Designing a minibinder against a YfbM family protein

The target, a YfbM family protein from Bacillus badius: MGMIASYHRISTEQLEHLIAQPEAVEIFLYETEEVSEKEVDIDKAWHGIYFLLTGEGELGAADSLAGDAILGGKPLGEDLGMGPCRYLSAAGVKEIADTLNSISASSLSARFDAKAFNEAEIYPMYSEWTEADKAYLLDNYEELVRYFAEAARHEEGMLLLIQ

The starting minibinder, 88 residues long: NNLTPGERAKLKRRTRLKLNMLLNRAKRSLAKIRAAGVKRPGDDEREKTYAEQIPVILKLRADLGNGKVDPVDAAAQAVEIIRKVIPI

A model of the two together, with the target as the first chain:
């Protein structure tokens, strides 16, 4: 079963409501059938991007604002299957957005090492990571950077989850 | 050995929310593939899967809502949809 990282922009007011009433998290995440520009996913790229950003193979192992873009913040609500979702305040989103703006896709491209990816057992554990796989990671990274920048511009928080 | 009425109601609610998540994921992923200028390996098979699963999800959600399917059976069917919409 594939694992996908997704991100949901949330106003500070709505986030405070969910912190006070964590049972509402699933309703907030899945209450609408509409595709929303306040939601994005980076597909299966989350682990590879995390490794490029931090050099760590284990999610959460790095003490890194850049790594926190993948699945940082604080747990919120019940386990949704792959752990609870996590949340970032508007201030946390801004700090991460500023950090990501300082890390170009070209600088991450220079860090790509297919052998290191295999040794670190980076999801989905391809037998051989290719230049096309690198391009896939970098395209999703740039989308993530734009998404955090958009949330920061609107002074919004974020819900993050892998599912 | 059997679910209480309260437990069945909770399962029905959680299953409906899960079906909404799967529907949103399938719709977003399908739209992304169809909008892409260059198709990636496996995109044709993923597009087919998402297009096929959307009506399956809609029917299951409707049948759950109107009582035509038991919540336990609907939850089990939702697990099988997850395996297709979010594969390894």
């Amino acid at each position: 079963m594939g694992m996908i990282a997704s991100y949901h922009r949330i106003s500070t007011e709505q986030l405070e409501h969910l912190i006070a009433q964590p049972e509402a998290v699933e309703i907030f995440l899945y209450e609408t059938e509409e595709v929303s520009e306040k939601e994005v996913d980076i597909d299966k790229a989350w682990h590879g991007i995390y490794f490029l950003l931090t050099g760590e193979g284990e999610l959460g192992a790095a003490d890194s604002l850049a790594g926190d873009a993948i699945l940082g913040g604080k747990p919120l609500g019940e386990d949704l299957g792959m752990g609870p979702c996590r949340y970032l305040s508007a201030a946390g989103v801004k700090e991460i957005a500023d950090t990501l703006n300082s890390i170009s896709a070209s600088s991450l491209s220079a860090r790509f090492d297919a052998k290191a990816f295999n040794e670190a057992e980076i999801y989905p554990m391809y037998s051989e990571w290719t230049e096309a796989d690198k391009a896939y990671l970098l395209d999703n990274y740039e989308e993530l950077v734009r998404y955090f920048a958009e949330a920061a511009r609107h002074e919004e928080g974020m819900l993050l989850l892998i599912q | 050995n059997n679910l209480t009425p309260g437990e069945r109601a909770k399962l029905k609610r959680r299953t409906r929310l899960k079906l909404n998540m799967l529907l949103n994921r399938a719709k977003r992923s399908l739209a992304k593939i169809r909008a892409a200028g260059v198709k990636r390996p496996g995109d044709d098979e993923r597009e087919k899967t998402y297009a096929e699963q959307i009506p399956v999800i809609l029917k299951l959600r409707a049948d759950l809502g109107n009582g035509k399917v038991d919540p336990v059976d609907a939850a089990a069917q939702a697990v099988e949809i997850i395996r297709k919409v979010i594969p390894i």

The site is largely acidic. The target presents Glu26, Glu33, Glu39, Asp41, Asp43 and Glu143 alongside the less polar Met1, Ile4, Tyr30 and Val35. The binder lays its first helix across this surface, reaches in from its second, and meets the target's N-terminus with its third helix and tail.

Every structure and effect on binding here is computationally predicted, not measured. Each step alters the parent sequence, meaning the best design so far.

1. What happens when M21V+R28K shortens two side chains on the binder's first helix? The result is a predicted loss. In the parent sequence, Met21 rests against the target's Tyr30 and Gln163, while Arg28 forms salt bridges with the target's Glu39 and Asp41. Valine has less reach and lysine offers fewer hydrogen bonds, but the variant cannot be placed reliably, and this step does not separate the changes. Neither is kept.

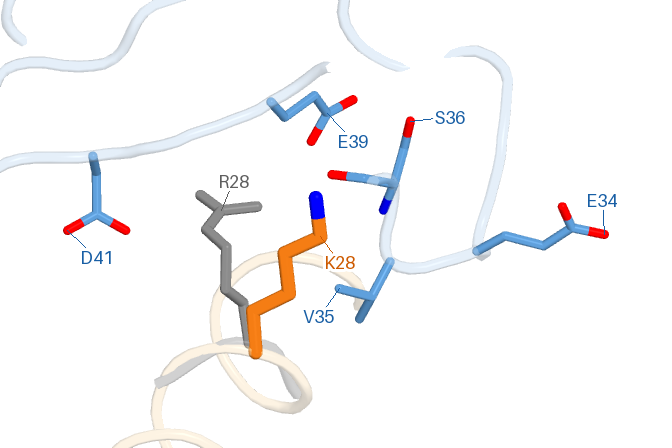
R28K is overlaid on the parent's pose near target Glu39 and Asp41, with the old side chain gray, the new one orange and target residues blue. The close-ups each come from a single predicted structure, whose polar contacts are dashed; the text counts only contacts that most of the models share.

2. How does R61V, on the second helix, fare? It brings a predicted loss and is dropped. The binder's Arg61 lies against the target's Glu33 and pairs with its charge. Valine is short and neutral, so the missing salt bridge is a likely cause, though the variant's own position is uncertain.

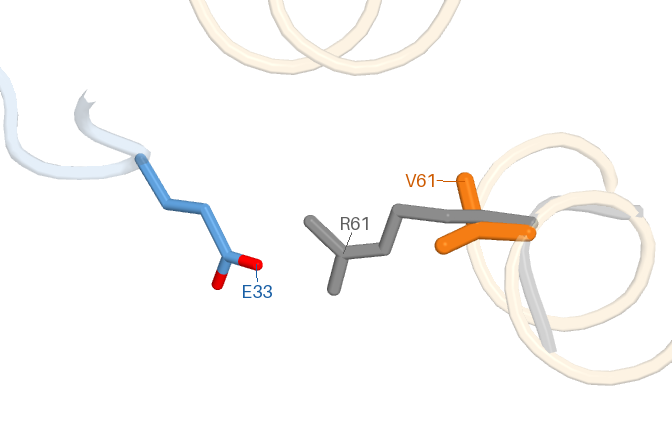
R61V is overlaid on the parent's pose beside target Glu33.

3. What does a large aromatic ring do in R28W? It gives a predicted loss, and the parent sequence stays. Tryptophan has no charge to offer the target's Glu39 and Asp41, and its bulk may fit poorly between them. No dependable arrangement of the complex emerges.

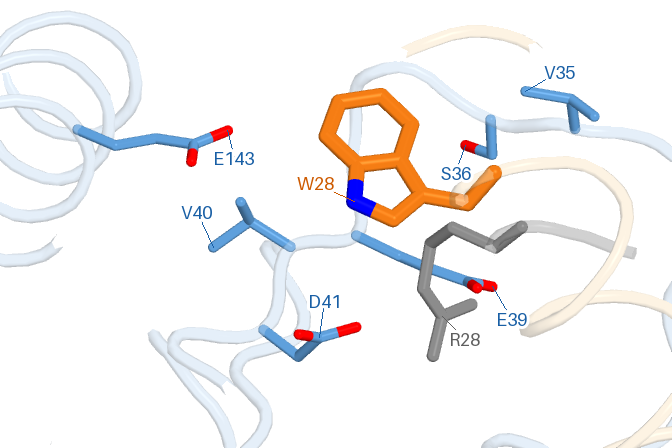
R28W is shown with target Val35, Glu39, Asp41 and Glu143.

4. What follows when L17R adds a positive charge to the first helix? A predicted loss follows, so leucine stays. The binder's Leu17 sits against the target's Glu26, which arginine could in principle pair with, yet the variant finds no clear placement. Compact nonpolar packing may matter more here than an opposite charge.

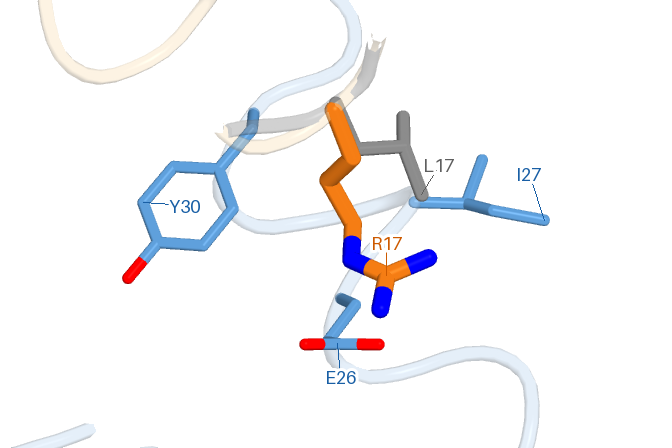
L17R is overlaid on the parent's pose near target Glu26, Ile27 and Tyr30.

5. What comes of changing neighbours together in N20Y+M21D? The pair produces a predicted loss and is set aside. The binder's Asn20 and Met21 both touch the target's Tyr30. Tyrosine could crowd that ring, and aspartate brings negative charge toward an acidic surface, but without a trustworthy model of the complex neither can be singled out.

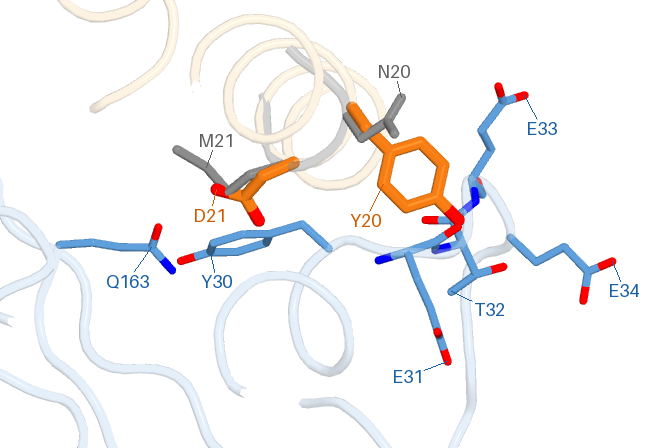
N20Y+M21D is overlaid on the parent's pose near target Tyr30, Glu31, Thr32 and Gln163.

6. Where does L17F+K27A lead, enlarging one side chain and trimming another? It leads to a predicted loss and is not kept. In the parent sequence, Leu17 meets the target's Glu26 and Lys27 leans on the target's Val35. The variant's placement is unresolved; a rigid ring might fit badly at the first spot, or alanine might leave a gap at the second.

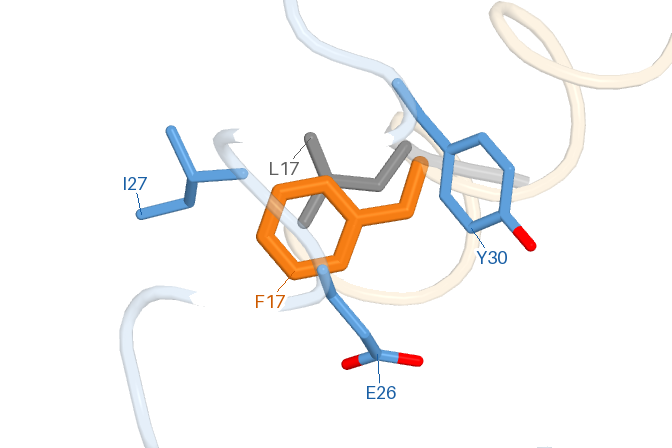
L17F is overlaid on the parent's pose near target Glu26, Ile27 and Tyr30.

7. What does R28K do on its own? It causes a predicted loss, so arginine remains. Lysine preserves the charge facing the target's Glu39 and Asp41, yet no convincing complex forms in the model. Together with the tryptophan result, this suggests that the position needs arginine's reach and broad guanidinium group, which can span neighbouring carboxylates.

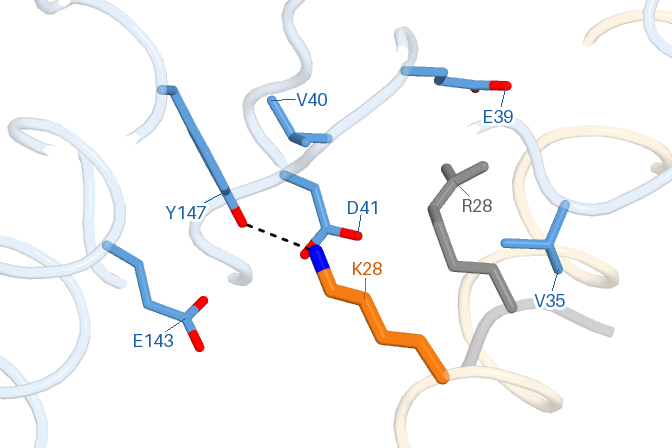
R28K is shown with target Glu39, Asp41, Glu143 and Tyr147.

8. How does the design respond to R25L+R28Y? It shows a predicted loss, and both changes are discarded. The binder's Arg25 touches the target's Ile4 and forms a salt bridge with Asp43. The variant removes that charge along with Arg28's and has no reliable placement. Since other replacements of Arg28 are costly alone, this says little about leucine at position 25.

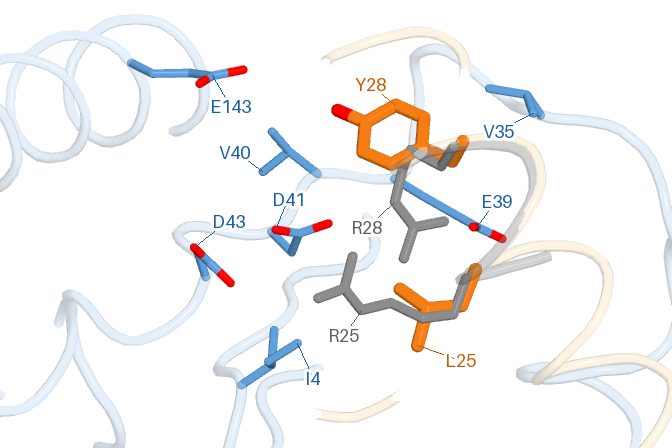
R25L+R28Y is overlaid on the parent's pose near target Ile4, Glu39, Asp41 and Asp43.

9. What about R25Y alone? This is a large predicted gain, and the variant becomes the parent sequence. The binder's Tyr25 keeps the contact with the target's Ile4, adds packing against Asp41, and replaces the salt bridge to Asp43 with a hydrogen bond. The ring probably covers this partly nonpolar patch better while its hydroxyl still serves the carboxylate. The gain comes even though the binder's Arg40 loses its salt bridge to the target's Asp139.

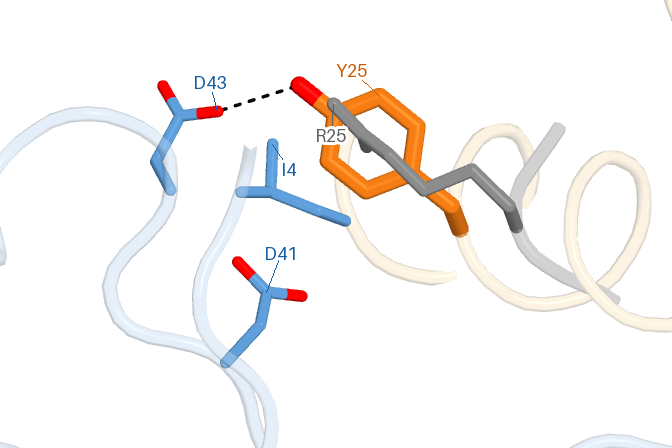
R25Y is shown with target Ile4, Asp41 and Asp43.

10. Next door on the helix, what does N24R bring? It brings a predicted gain and joins the parent sequence. The binder's Asn24 only grazes the target. Arg24 forms a salt bridge with the target's Glu39, hydrogen bonds to the backbone of Leu29 and Thr32, and lies along Glu33 and Glu34. Its length seems to close a gap that asparagine cannot. Nearby, the binder's Asn20 and Leu23 settle against the target's Thr32 and Glu33, respectively.

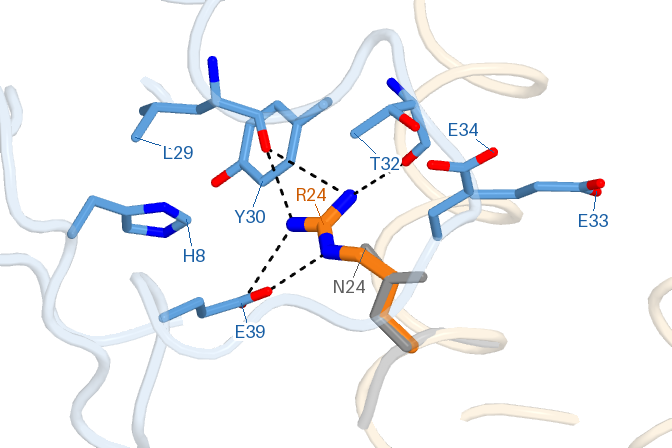
N24R is shown with target Leu29, Thr32, Glu33, Glu34 and Glu39.

11. What happens in the binder's tail with I86H+P87N? The prediction is about level, so the parent sequence stands. His86 touches the target's Gly2 and Ile4 as isoleucine does, but gives up the backbone hydrogen bond to Gly2 and takes over Pro87's bond to the target's Lys44. Asn87 now bonds to Gly2's backbone and touches the target's Met1. These exchanges appear to balance.

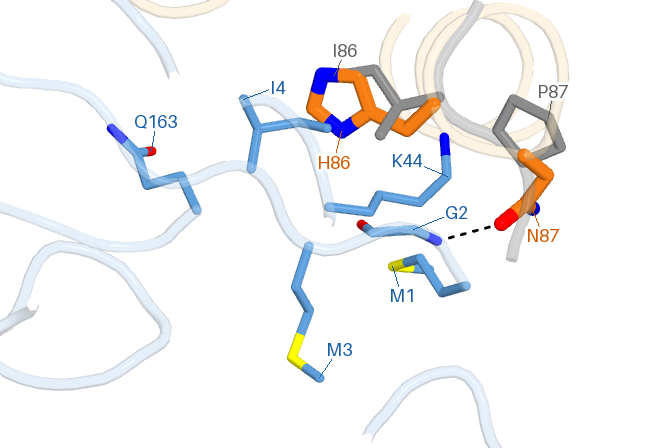
I86H+P87N is shown with target Met1, Gly2, Ile4 and Lys44.

12. And if P87S makes the tail more flexible? Predicted binding is essentially unchanged, and proline stays. Serine only brushes the target's Lys44, losing the backbone hydrogen bond, and nearby contacts with the target's Met1 and Gly2 also go. New contacts elsewhere, including a salt bridge from the binder's Lys32 to the target's Asp41, may compensate, or the tail may contribute little.

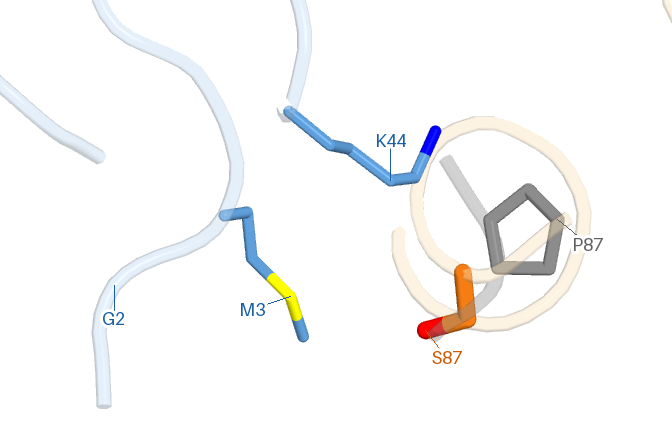
P87S is shown with target Gly2, Met3 and Lys44.

13. Back on the first helix, what is the effect of K32Q? It is a large predicted loss, and lysine is retained. The binder's Lys32 forms a salt bridge with the target's Glu143 and a hydrogen bond to the backbone of Asp41. Glutamine holds no lasting contact, and the binder's Arg40 also leaves the target's Tyr136. A positive charge probably secures this end of the helix.

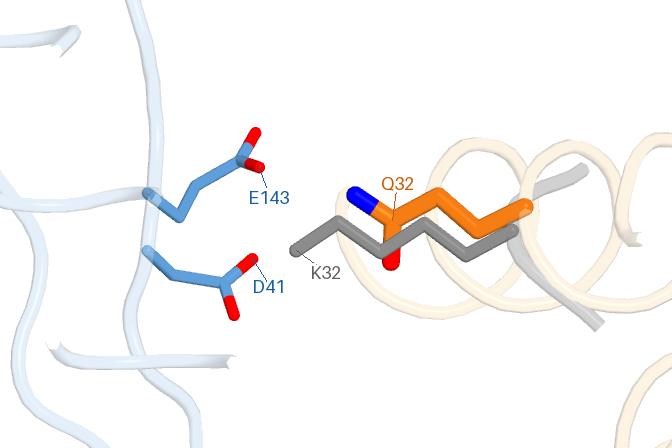
K32Q is shown with target Asp41 and Glu143.

14. What does I88P do at the binder's C-terminus? It makes no appreciable difference to the prediction and is not adopted. Proline rests on the target's Met1 just as isoleucine does, suggesting that either nonpolar side chain can supply this contact.

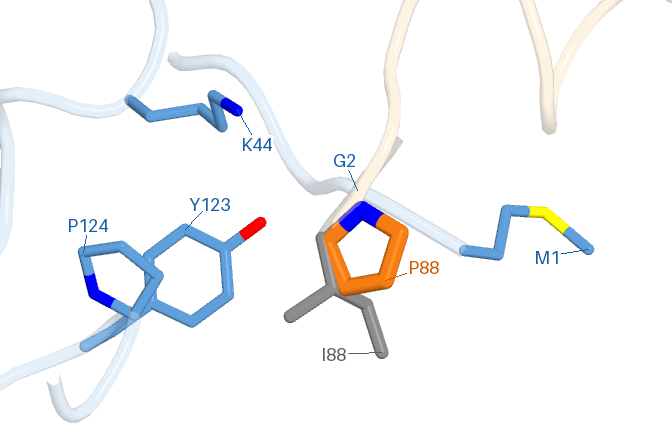
I88P is shown with target Met1, Gly2, Lys44, Tyr123 and Pro124.

15. How does R14K+I82H, spanning the first and third helices, turn out? It yields a predicted gain, and both changes enter the parent sequence. Lys14 keeps arginine's packing and salt bridge with the target's Glu26 but loses the bridge to Glu78. His82 preserves the contact with the target's Met1 and adds a hydrogen bond to Gly2's backbone. That bond is a plausible contributor, although neither change is tested alone. Elsewhere, the binder's Arg24 gains packing against the target's Thr32, and its Lys32 loses the bond to the target's Asp41 backbone.

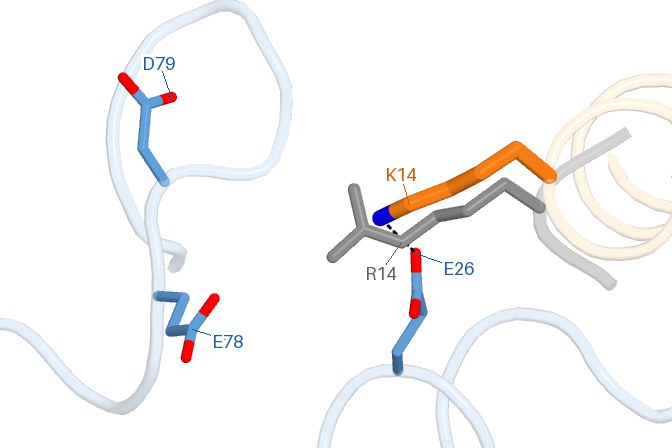
R14K is shown with target Glu26, Glu78 and Asp79.

16. What results from K32R+L58A? There is neither a clear predicted gain nor a loss, so the parent sequence stays. Arg32 pairs with the target's Asp41 instead of Glu143, while Ala58, on the second helix, gives up only a glancing contact with the target's Glu33. Set beside the glutamine result, this suggests that position 32 needs a positive charge more than a particular partner.

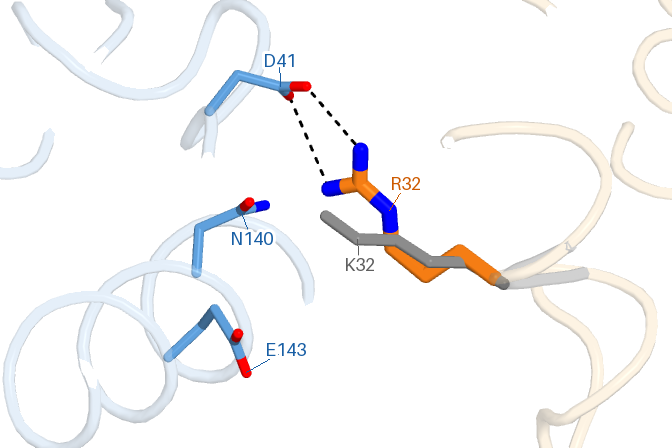
K32R is shown with target Asp41, Asn140 and Glu143.

17. What happens when H82W enlarges the ring on the third helix? The prediction holds roughly steady, and histidine stays. Tryptophan retains the packing against the target's Met1 and the hydrogen bond to Gly2, and also reaches Gln163. Other contacts appear, while the binder's Arg13 loses its salt bridge to the target's Glu26. Both rings carry an NH donor, which may explain their similar showing.

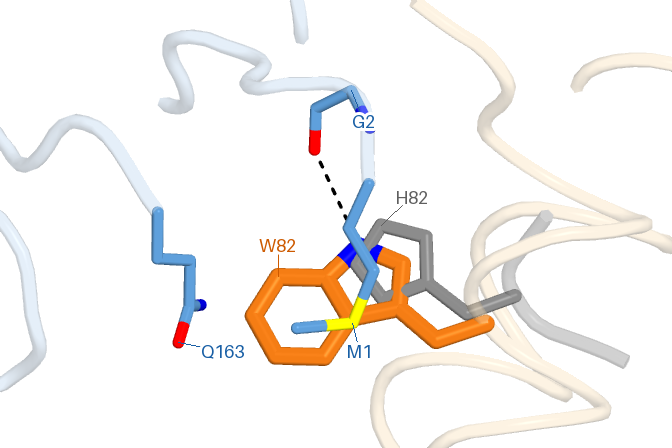
H82W is shown with target Met1, Gly2 and Gln163.

18. What does removing a charge with R83M do? It leaves predicted binding about the same and is not carried forward. Arginine and methionine both lie against the target's Met1, so this third-helix contact seems to depend on a long side chain rather than on charge.

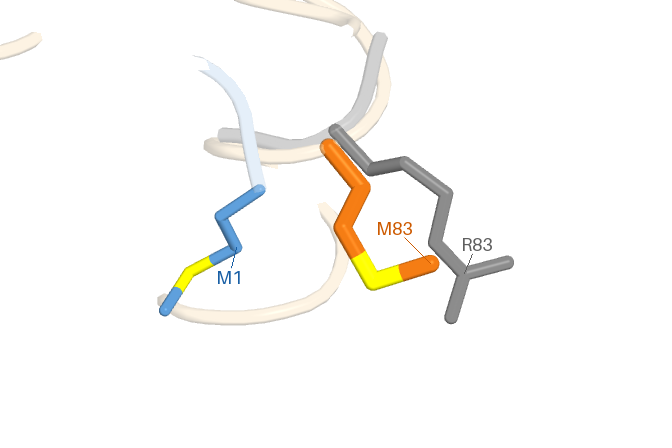
R83M is shown with target Met1.

The best design overall carries R14K+N24R+R25Y+I82H. It shows a large predicted gain over the start, and its interface is modelled with confidence.

Its sequence is: NNLTPGERAKLKRKTRLKLNMLLRYAKRSLAKIRAAGVKRPGDDEREKTYAEQIPVILKLRADLGNGKVDPVDAAAQAVEIHRKVIPI

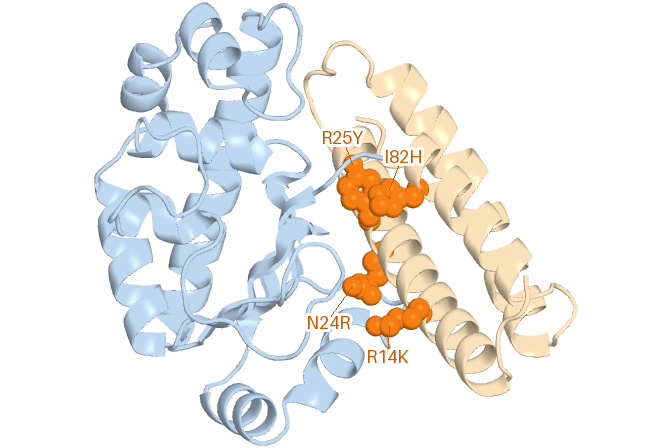
The whole final complex is shown with the target pale blue, the binder pale orange and the side chains that differ from the start as orange spheres.

What, then, does this target want from a binder? The predictions favor a first helix that matches long, positive side chains to particular acids: Arg24 reaching the target's Glu39 and nearby backbone, Arg28 spanning the target's Glu39 and Asp41, and lysine or probably arginine at position 32. Arg61 supports them from the second helix by pairing with the target's Glu33. Among these charges, the predictions favor tyrosine at 25, packing against the target's Ile4 while bonding to Asp43, and leucine at 17. With less certainty, since the evidence involves paired changes, they support keeping Asn20, Met21 and Lys27 and placing a hydrogen-bonding ring at 82. Binder positions 83 and 86 to 88 tolerate the changes tried.

The predictions argue against replacing Arg28, even with lysine, and against removing the charge at 32 or 61. They also argue against adding positive charge everywhere simply because the target is acidic: at binder positions 17 and 25, a neutral side chain of suitable shape is predicted to do better than arginine.